# Side-chain replacements in a nanobody against a barstar family protein

The target is a barstar family protein, or possibly one domain of it, from an unclassified Crossiella.

Target sequence: MTAVEHVVDGSELRTKRAVLQAFARALSFPDYFGANLDALYDCLTDLSWLPDGAHRLHWTHAEVLRRSDPAAFAGISEVLADAVAANPRLTVQVSA

Starting nanobody, with residues numbered sequentially along each chain: QVQLVETGGGLVQPGGSLKLSCAASGSTSNFLFMGWYRQAPGKQRELVATMGRSGFTISEDSVKGRFTISRDNAKNTVYLQMNSLKPEDTAVYYCNAFEFLGTAEDYWGQGTQVTVSS

Co-folded model of the target and the binder:
């Protein structure tokens, strides 16, 4: 089964809001997405609006956020890990 | 006050394996991230892999599938299992511990040499 790839280029994403909005664009989150960590988890564990099958989120240059907003980086990373554990349709790759 | 001590570097042939270990002392913090950077001669220091205290990992694409990071939070220790080593992995490997307590704090080890050569 081939996963659909969704890439977030993090090279200029320096805040929690910027990264969450980029995730929302890459994964086509519904208009009700509130750009907060609870909403991120809810959307990542749903994904019903995307084509059937597996979806892979690839967040590149994630070190940019880690340097600029380390609390946000930690929180987002924990949500990604939790969502992947809860949603078998979702995989995540994070790269520096 | 925080000291990071790396072990496990050395000389290996291409295709070989090494396991790096880094223990942090002088702190009671459970570091937000612990991981490894490397610096080859004439190059900038680059992230190899890092792991959050919850187990989430970040690594460079070039080491995916060959290097595995793991962490023992109770011992403030991070490990890097390096398999299928290539000459381009030759570098000084630095342990890094990262914490955010009102300000971002990075701690660095002295480095351990890894040389992959036939």
């Amino acid at each position: 089964m081939t996963a659909v790839e969704h890439v977030v280029d993090g090279s200029e994403l320096r805040t929690k809001r910027a990264v969450l909005q980029a995730f929302a664009r890459a994964l086509s989150f519904p208009d009700y997405f509130g750009a907060n960590l609870d909403a991120l988890y809810d959307c990542l564990t749903d994904l019903s609006w995307l084509p059937d099958g597996a979806h892979r989120l690839h967040w590149t240059h994630a070190e940019v956020l880690r340097r600029s907003d380390p609390a946000a980086f930690a929180g987002i990373s924990e949500v990604l890990a939790d969502a992947v554990a809860a949603n078998p349709r979702l995989t995540v790759q994070v790269s520096a | 006050q925080v000291q990071l001590v790396e072990t496990g570097g050395g000389l290996v042939q291409p295709g070989g394996s090494l396991k790096l270990s880094c223990a942090a002392s002088g702190s009671t913090s459970n570091f937000l991230f612990m991981g490894w950077y490397r610096q080859a001669p004439g190059k900038q220091r680059e992230l190899v892999a890092t792991m959050g205290r919850s187990g989430f990992t970040i690594s460079e694409d070039s080491v995916k599938g060959r290097f595995t990071i793991s962490r023992d939070n109770a011992k403030n220790t991070v490990y890097l299992q390096m398999n299928s080593l290539k000459p381009e992995d030759t570098a000084v490997y630095y342990c890094n511990a990262f914490e955010f307590l009102g300000t971002a704090e990075d701690y660095w080890g002295q480095g351990t040499q890894v040389t992959v050569s036939s």

All structures and changes in binding described here come from computer prediction, and none has been measured at the bench.

## S54R + F56P + F100L

In the binder's CDR2, S54 grazes target E78, while F56 lies against S77, L80, A81 and V94. F100, in CDR3, rests on target P70 and A71.

Together, the replacements reduce predicted engagement relative to the starting design, which remains the running best. No reliable pose emerges. Two aromatic contacts are disturbed at once, a plausible cost, but the three effects cannot be separated.

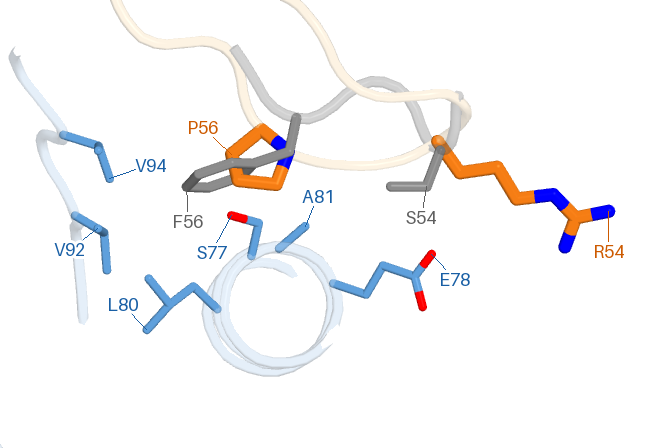
Binder F56P and S54R, overlaid on the earlier pose near target S77, E78, L80, A81 and V94, with old side chains gray, new ones orange and target residues blue. These views use one predicted model apiece and draw its polar contacts as dashes; the description keeps to bonds found in a majority of the models.

## F56P + F100L

This variant keeps binder S54 and replaces only the two phenylalanines: F56, which spans target helix residues and strand residue V94, and F100, on P70 and A71.

Against the running best, the prediction is worse, again without a dependable pose. S54R is therefore not needed for the loss. Proline has less reach than phenylalanine and restricts the backbone, though F100L may also contribute.

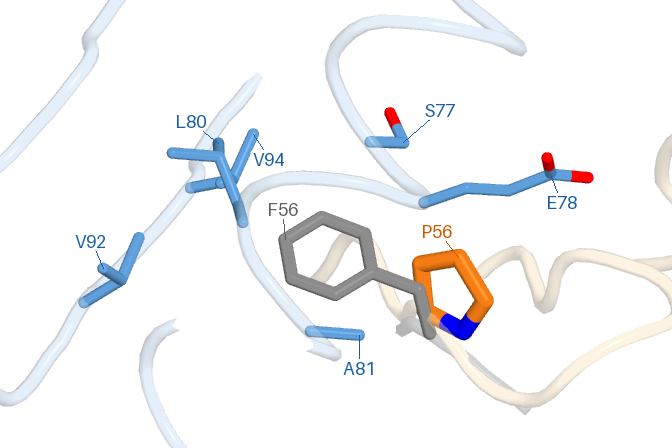
Binder F56P, overlaid on the earlier pose near target S77, L80, A81 and V94.

## F33E + I58H

Binder F33, in CDR1, and I58, in CDR2, both touch target F73, and I58 also reaches V94 and S95.

The modelled interface after these replacements is plausibly less stable, and the binder has no well-defined placement. Bringing a charge and a polar ring to a largely hydrophobic patch probably carries a desolvation cost, although neither replacement is tested alone.

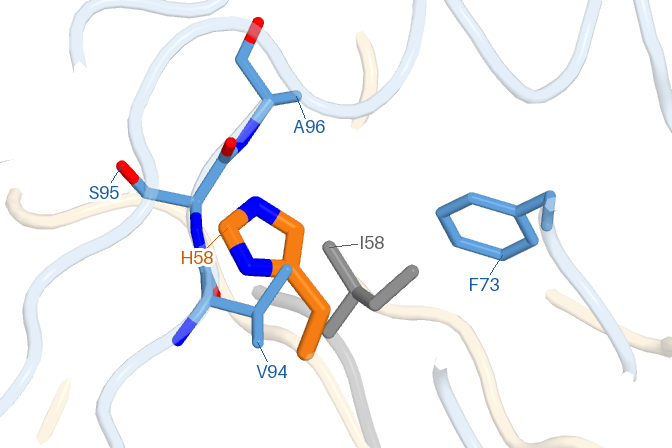
Binder I58H, overlaid on the earlier pose beside target F73, V94, S95 and A96.

## T57V

Binder T57, in CDR2, only brushes target V94. Valine keeps its branched shape and exchanges the hydroxyl for a methyl.

Predicted engagement improves, and this variant becomes the running best. V57 itself makes no persistent contact with the target. Elsewhere, binder K64 gains a hydrogen bond to Q93 and F100 leaves P70. The contacts do not really explain the gain; valine may favor a useful local backbone conformation.

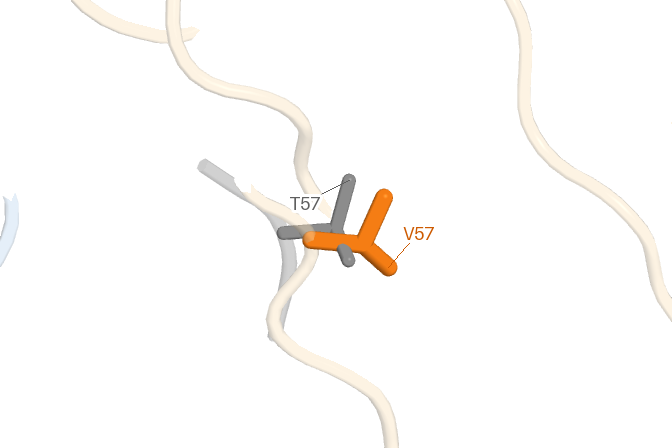
Binder T57V, with no target residue near enough to be drawn.

## L32P

Binder L32, in CDR1, sits against A74 on the target helix.

Compared with the running best, L32P is computed to be worse, and no trustworthy pose is found. Proline both shortens the hydrophobic side chain and removes a backbone NH, so the cause could be lost packing, a distorted loop, or both.

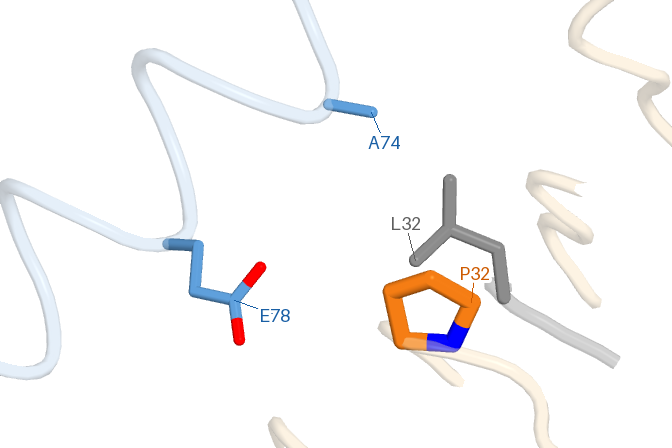
Binder L32P near target A74 and E78.

## G52L

Binder G52, in CDR2, has no side chain and no lasting contact with the target.

With leucine here, the predicted interface is plausibly more stable, and G52L joins T57V in the running best. L52 lies against target S77 and E78, and binder L32 also reaches E78, while F56 releases L80 and F98 releases R66. Leucine probably fills vacant space beside the helix, where even polar residues offer carbon atoms to pack against.

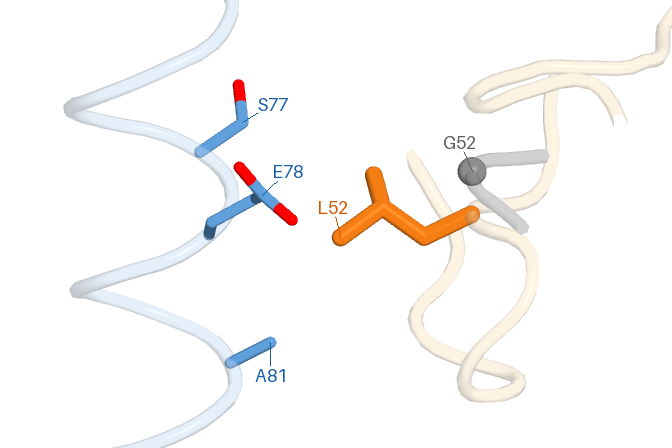
Binder G52L beside target S77, E78 and A81.

## F33L + N96W + F98W

Binder F33 contacts target F73. In CDR3, N96 lightly touches R66 and F98 rests on P70.

The computed effect is reduced engagement relative to the running best. Yet each new side chain finds partners: L33 touches F73 and A74, W96 lies on R66, and W98 covers P70, A71 and A74. Meanwhile, binder L32 loses E78, F100 loses A71, and K64 loses its hydrogen bond to Q93. The bulky tryptophans may win local contacts at the expense of the overall fit.

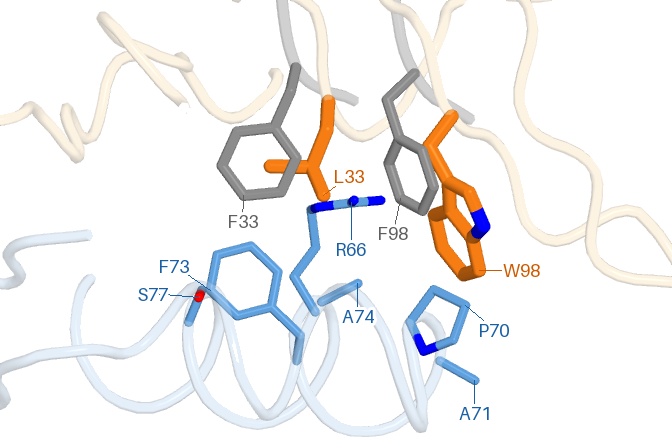
Binder F98W and F33L among target R66, P70, A71, F73 and A74.

## G55I + T103G

Neither binder G55, in CDR2, nor T103, in CDR3, is in regular contact with the target.

Set against the running best, the pair is predicted to be worse. I55 just reaches target A81, and G103 makes no stable contact. Binder R53 gains a salt bridge to E78 and N96 a hydrogen bond to R66, while D61 loses one to S95. These exchanges give no clear explanation, though isoleucine finds little to bury itself against in this pose.

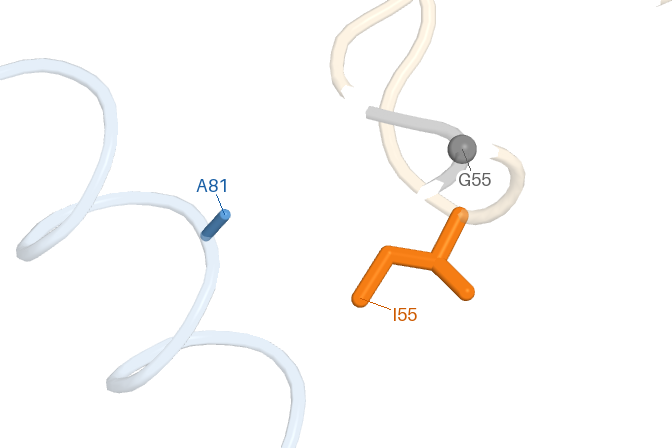
Binder G55I near target A81.

## L52G + F56P + V57T

Binder L52 contacts target S77 and E78, F56 now lies on A81, V92 and V94, and V57 has no consistent partner. This variant undoes both accepted replacements and adds the proline.

The modelled interface is plausibly far less stable, with no credible pose. Giving up two earlier gains probably explains part of the drop. F56P has now appeared in three unfavorable combinations, but never alone.

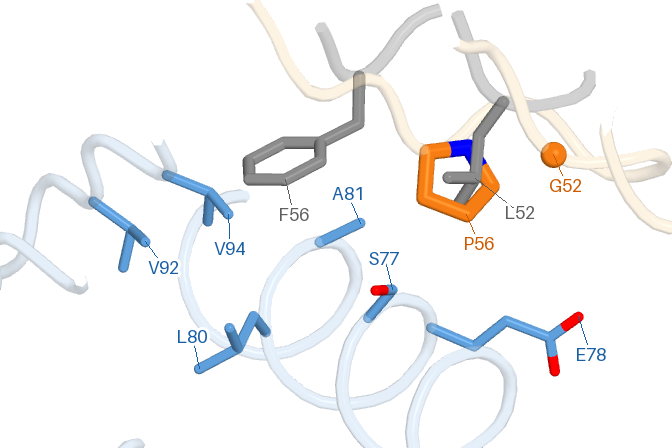
Binder F56P and L52G near target S77, E78, A81, V92 and V94.

## I58T

Binder I58 packs against target F73 and V94. Threonine is also beta-branched, but smaller and polar.

Predicted engagement falls relative to the running best. T58 keeps both partners while the surrounding contacts rearrange: binder F33, L52 and F56 pick up R66, A74 and S77, respectively, but F56 loses V92, L32 loses E78, and Y37 loses its hydrogen bond to R66. In this pose, threonine probably covers the hydrophobic patch less well.

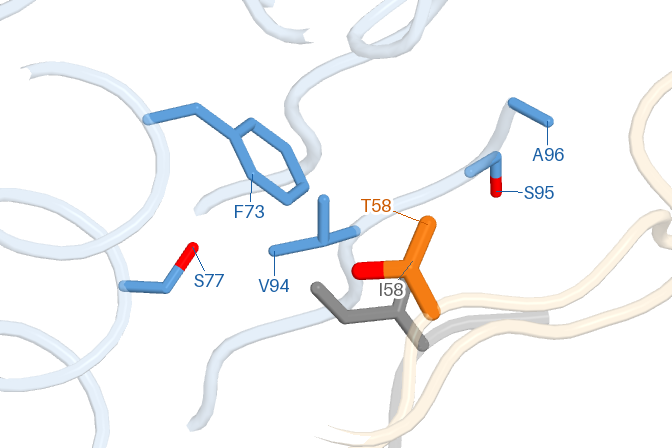
Binder I58T beside target F73, S77, V94, S95 and A96.

## G55I + F56I + I58T

Binder G55 has no settled contact, F56 covers target A81, V92 and V94, and I58 touches F73 and V94.

Against the running best, the prediction is far better, and all three replacements are carried forward. The pose shifts. I55 now nestles against target L80, A81 and V92, I56 only skims V94, and T58 forms a backbone-to-backbone hydrogen bond with A96. Binder V57 reaches V94, and R53 contacts A81 and forms a salt bridge with D82. The framework gives up hydrogen bonds to Q93 and S95.

G55I and I58T each appeared in a poorer variant while F56 was present. Removing that ring may let I55 take over the hydrophobic patch and the neighboring backbone approach the end of the target strand. The gain belongs to the combination, since F56I is not isolated.

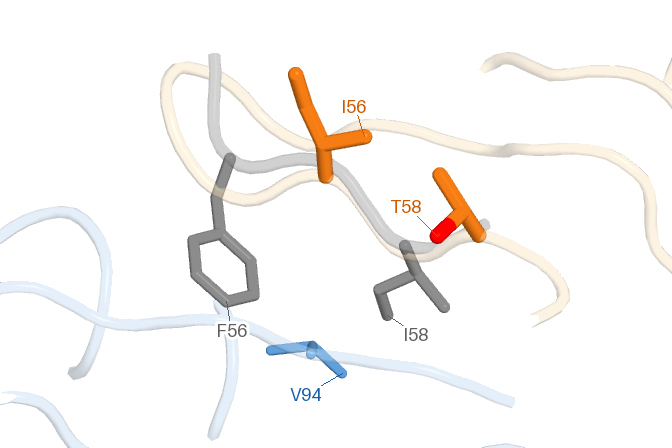
Binder I58T and F56I near target V94, with the old binder overlaid on the new pose.

## L52I

Binder L52 rests on target S77 and E78. Isoleucine has the same size but branches closer to the backbone.

After this replacement, the predicted interface is plausibly much less stable. I52 keeps S77 but trades E78 for F73. Binder L32 gains A74 and I55 gains V94, while L47 loses E63. Hydrophobicity alone is apparently insufficient here, and leucine's shape probably fits the helix surface better.

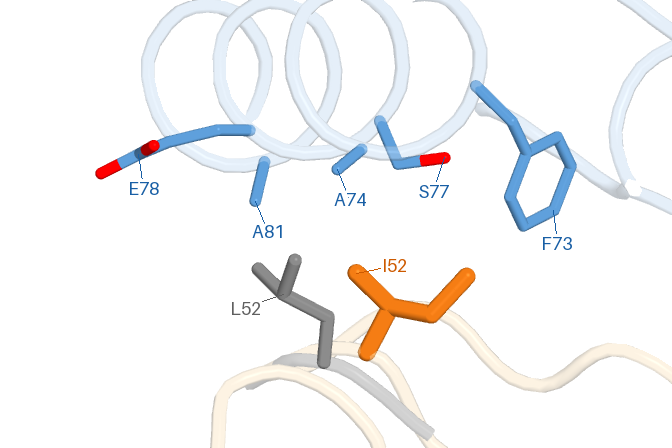
Binder L52I among target F73, A74, S77, E78 and A81.

## L52I + T58I + T103G

Binder L52 touches target S77 and E78, T58 bonds to A96 through its backbone, and T103 has no regular partner.

Computed engagement drops sharply relative to the running best. I52 again turns to F73 and S77, and G103 makes no lasting contact. In CDR3, F98 loses P70 and F100 moves from A71 to A74. L52I alone already gives a large loss, so the other replacements are hard to judge. I58 keeps the backbone bond to A96, which therefore does not require threonine's hydroxyl.

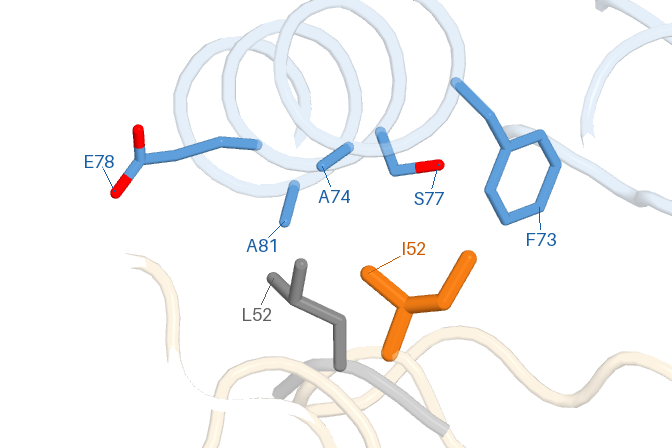
Binder L52I, from the triple variant, near target F73, S77 and E78.

## F98T

Binder F98 lies across target P70 and A74.

Compared with the running best, F98T is predicted to be worse. T98 holds no steady contact, although binder F100 takes up both P70 and A74, and V57 reaches A96. Threonine is probably too short and polar for this nonpolar stretch of helix, and the neighboring ring seems to compensate incompletely.

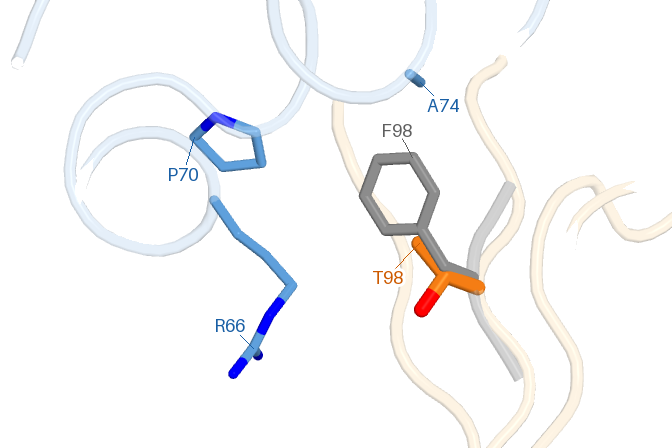
Binder F98T near target R66, P70 and A74.

## T58A

Binder T58 makes the main-chain hydrogen bond with target A96. Alanine keeps the same backbone groups but lacks the branch.

The modelled interface is plausibly far less stable. The pose moves, and A58 contacts V94 in place of the bond to A96. Binder I55 loses L80 and R53 loses A81, though R53 gains a salt bridge to E78. Since threonine and isoleucine both support the bond in this setting, a beta-branched side chain may help hold the backbone extended and in register.

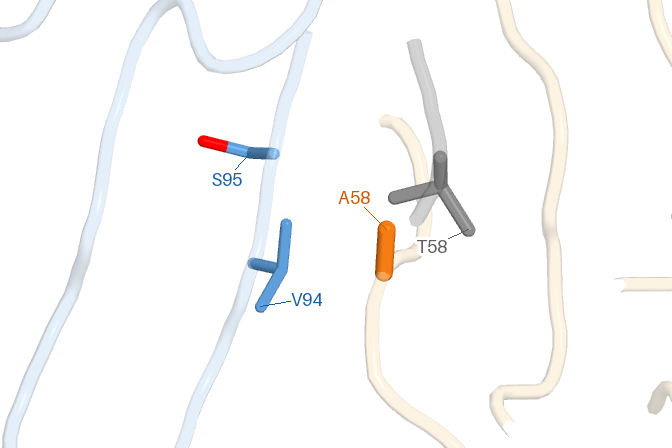
Binder T58A beside target V94 and S95.

## T58G + N96R

Binder T58 bonds to target A96, and binder N96 now hydrogen-bonds to target R66.

Predicted engagement is greatly reduced relative to the running best, and no convincing pose remains. Glycine may loosen the backbone at 58, in keeping with the alanine result, while arginine at 96 would face another positive charge. Either could account for the loss.

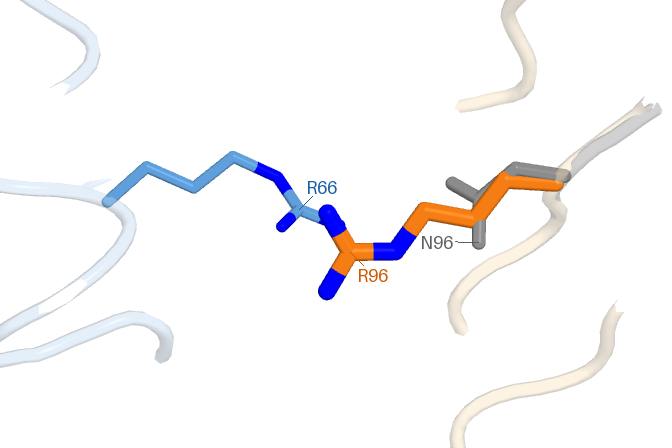
Binder N96R, overlaid on the earlier pose beside target R66.

## L52G + S54G + V57I

Binder L52 contacts target S77 and E78, S54 grazes A81 and V84, and V57 sits on V94.

Against the running best, the computed result is far worse. G52 loses its hold on the helix and G54 only brushes A81, while I57 spreads over F73, V94 and S95. Binder I55 exchanges V92 for V94, R53 loses A81, and F98 loses A74. Removing L52 is a likely contributor, given the earlier benefit of adding it, but it is not isolated here.

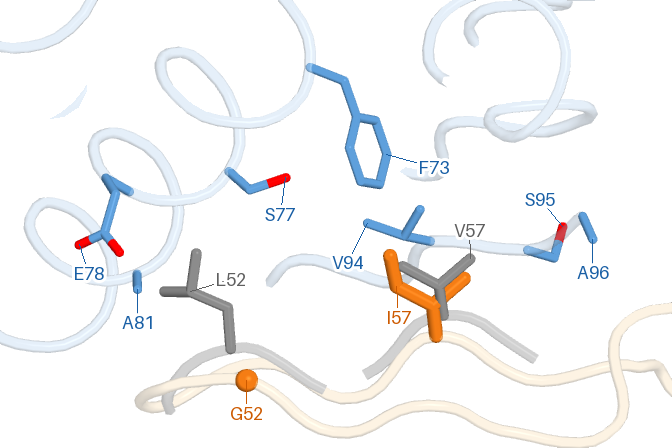
Binder V57I and L52G near target F73, S77, E78, V94 and S95.

## F98L + E99V

Binder F98 covers target P70 and A74, while its neighbor E99 has no persistent target contact.

With both replacements, the predicted interface is plausibly more stable, and the variant becomes the running best. L98 lies against R66 and P70, and V99 still has no steady partner. Binder A104 takes over A71 from F100, L32 gains A74, and I55 gains S77. Leucine retains the hydrophobic reach that threonine lacked, while valine may reshape the loop or help by removing a charge near an acidic target. Their contributions cannot be separated.

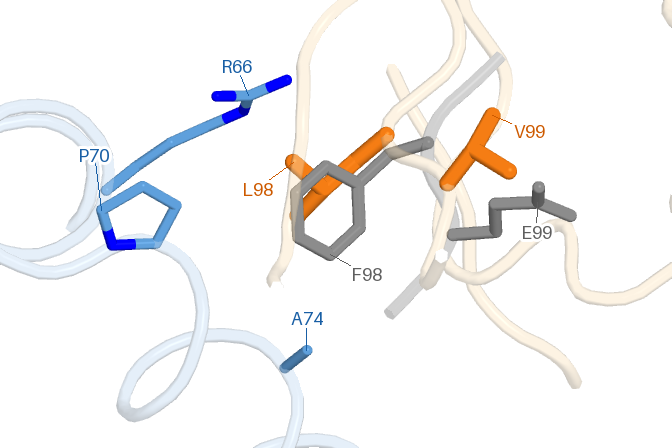
Binder F98L and E99V near target R66, P70 and A74.

## What the predictions favor

The best design overall carries G52L + G55I + F56I + T57V + I58T + F98L + E99V. It is predicted to be far better than the start and has a confidently modelled interface.

Final sequence: QVQLVETGGGLVQPGGSLKLSCAASGSTSNFLFMGWYRQAPGKQRELVATMLRSIIVTSEDSVKGRFTISRDNAKNTVYLQMNSLKPEDTAVYYCNALVFLGTAEDYWGQGTQVTVSS

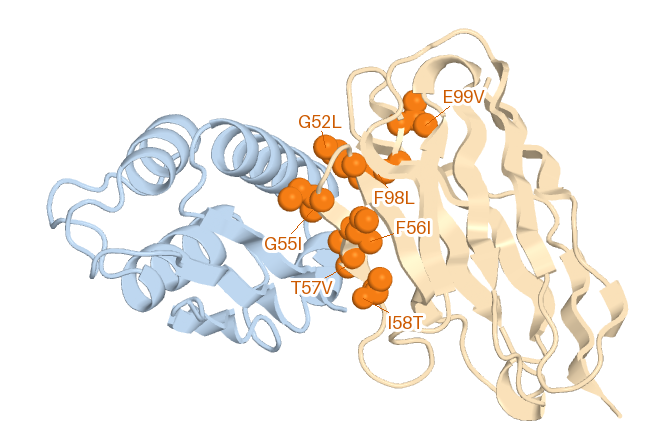
The final complex, with the target pale blue, the binder pale orange and side chains that differ from the start shown as orange spheres.

The predictions favor well-fitted hydrophobic side chains along the target's helical surface from P70 to A81 and the adjacent strand. Binder L32 covers A74, F33 covers F73 and S77, and L52 meets E78. I55 bridges S77, L80, A81 and V92, in a pose reached together with I56 and T58. V57 lies on V94 and S95, and a beta-branched residue at 58 appears to support the backbone bond to A96. In CDR3, position 98 suits a hydrophobic side chain long enough to reach P70, with A104 covering P70 and A71.

Polar partners flank this core in the model. Target R66 takes hydrogen bonds from binder Y37 and N96 and a salt bridge from D106. Binder R53 pairs with target D82, and binder E60 hydrogen-bonds to S95.

The clearest replacements to avoid, each unfavorable alone in the predictions, are proline at 32, isoleucine at 52, alanine at 58 and threonine at 98. With less certainty, because they appear only in combinations, the predictions also disfavor proline at 56, charged or polar groups brought against target F73, tryptophans at 96 and 98, and a positive charge facing target R66.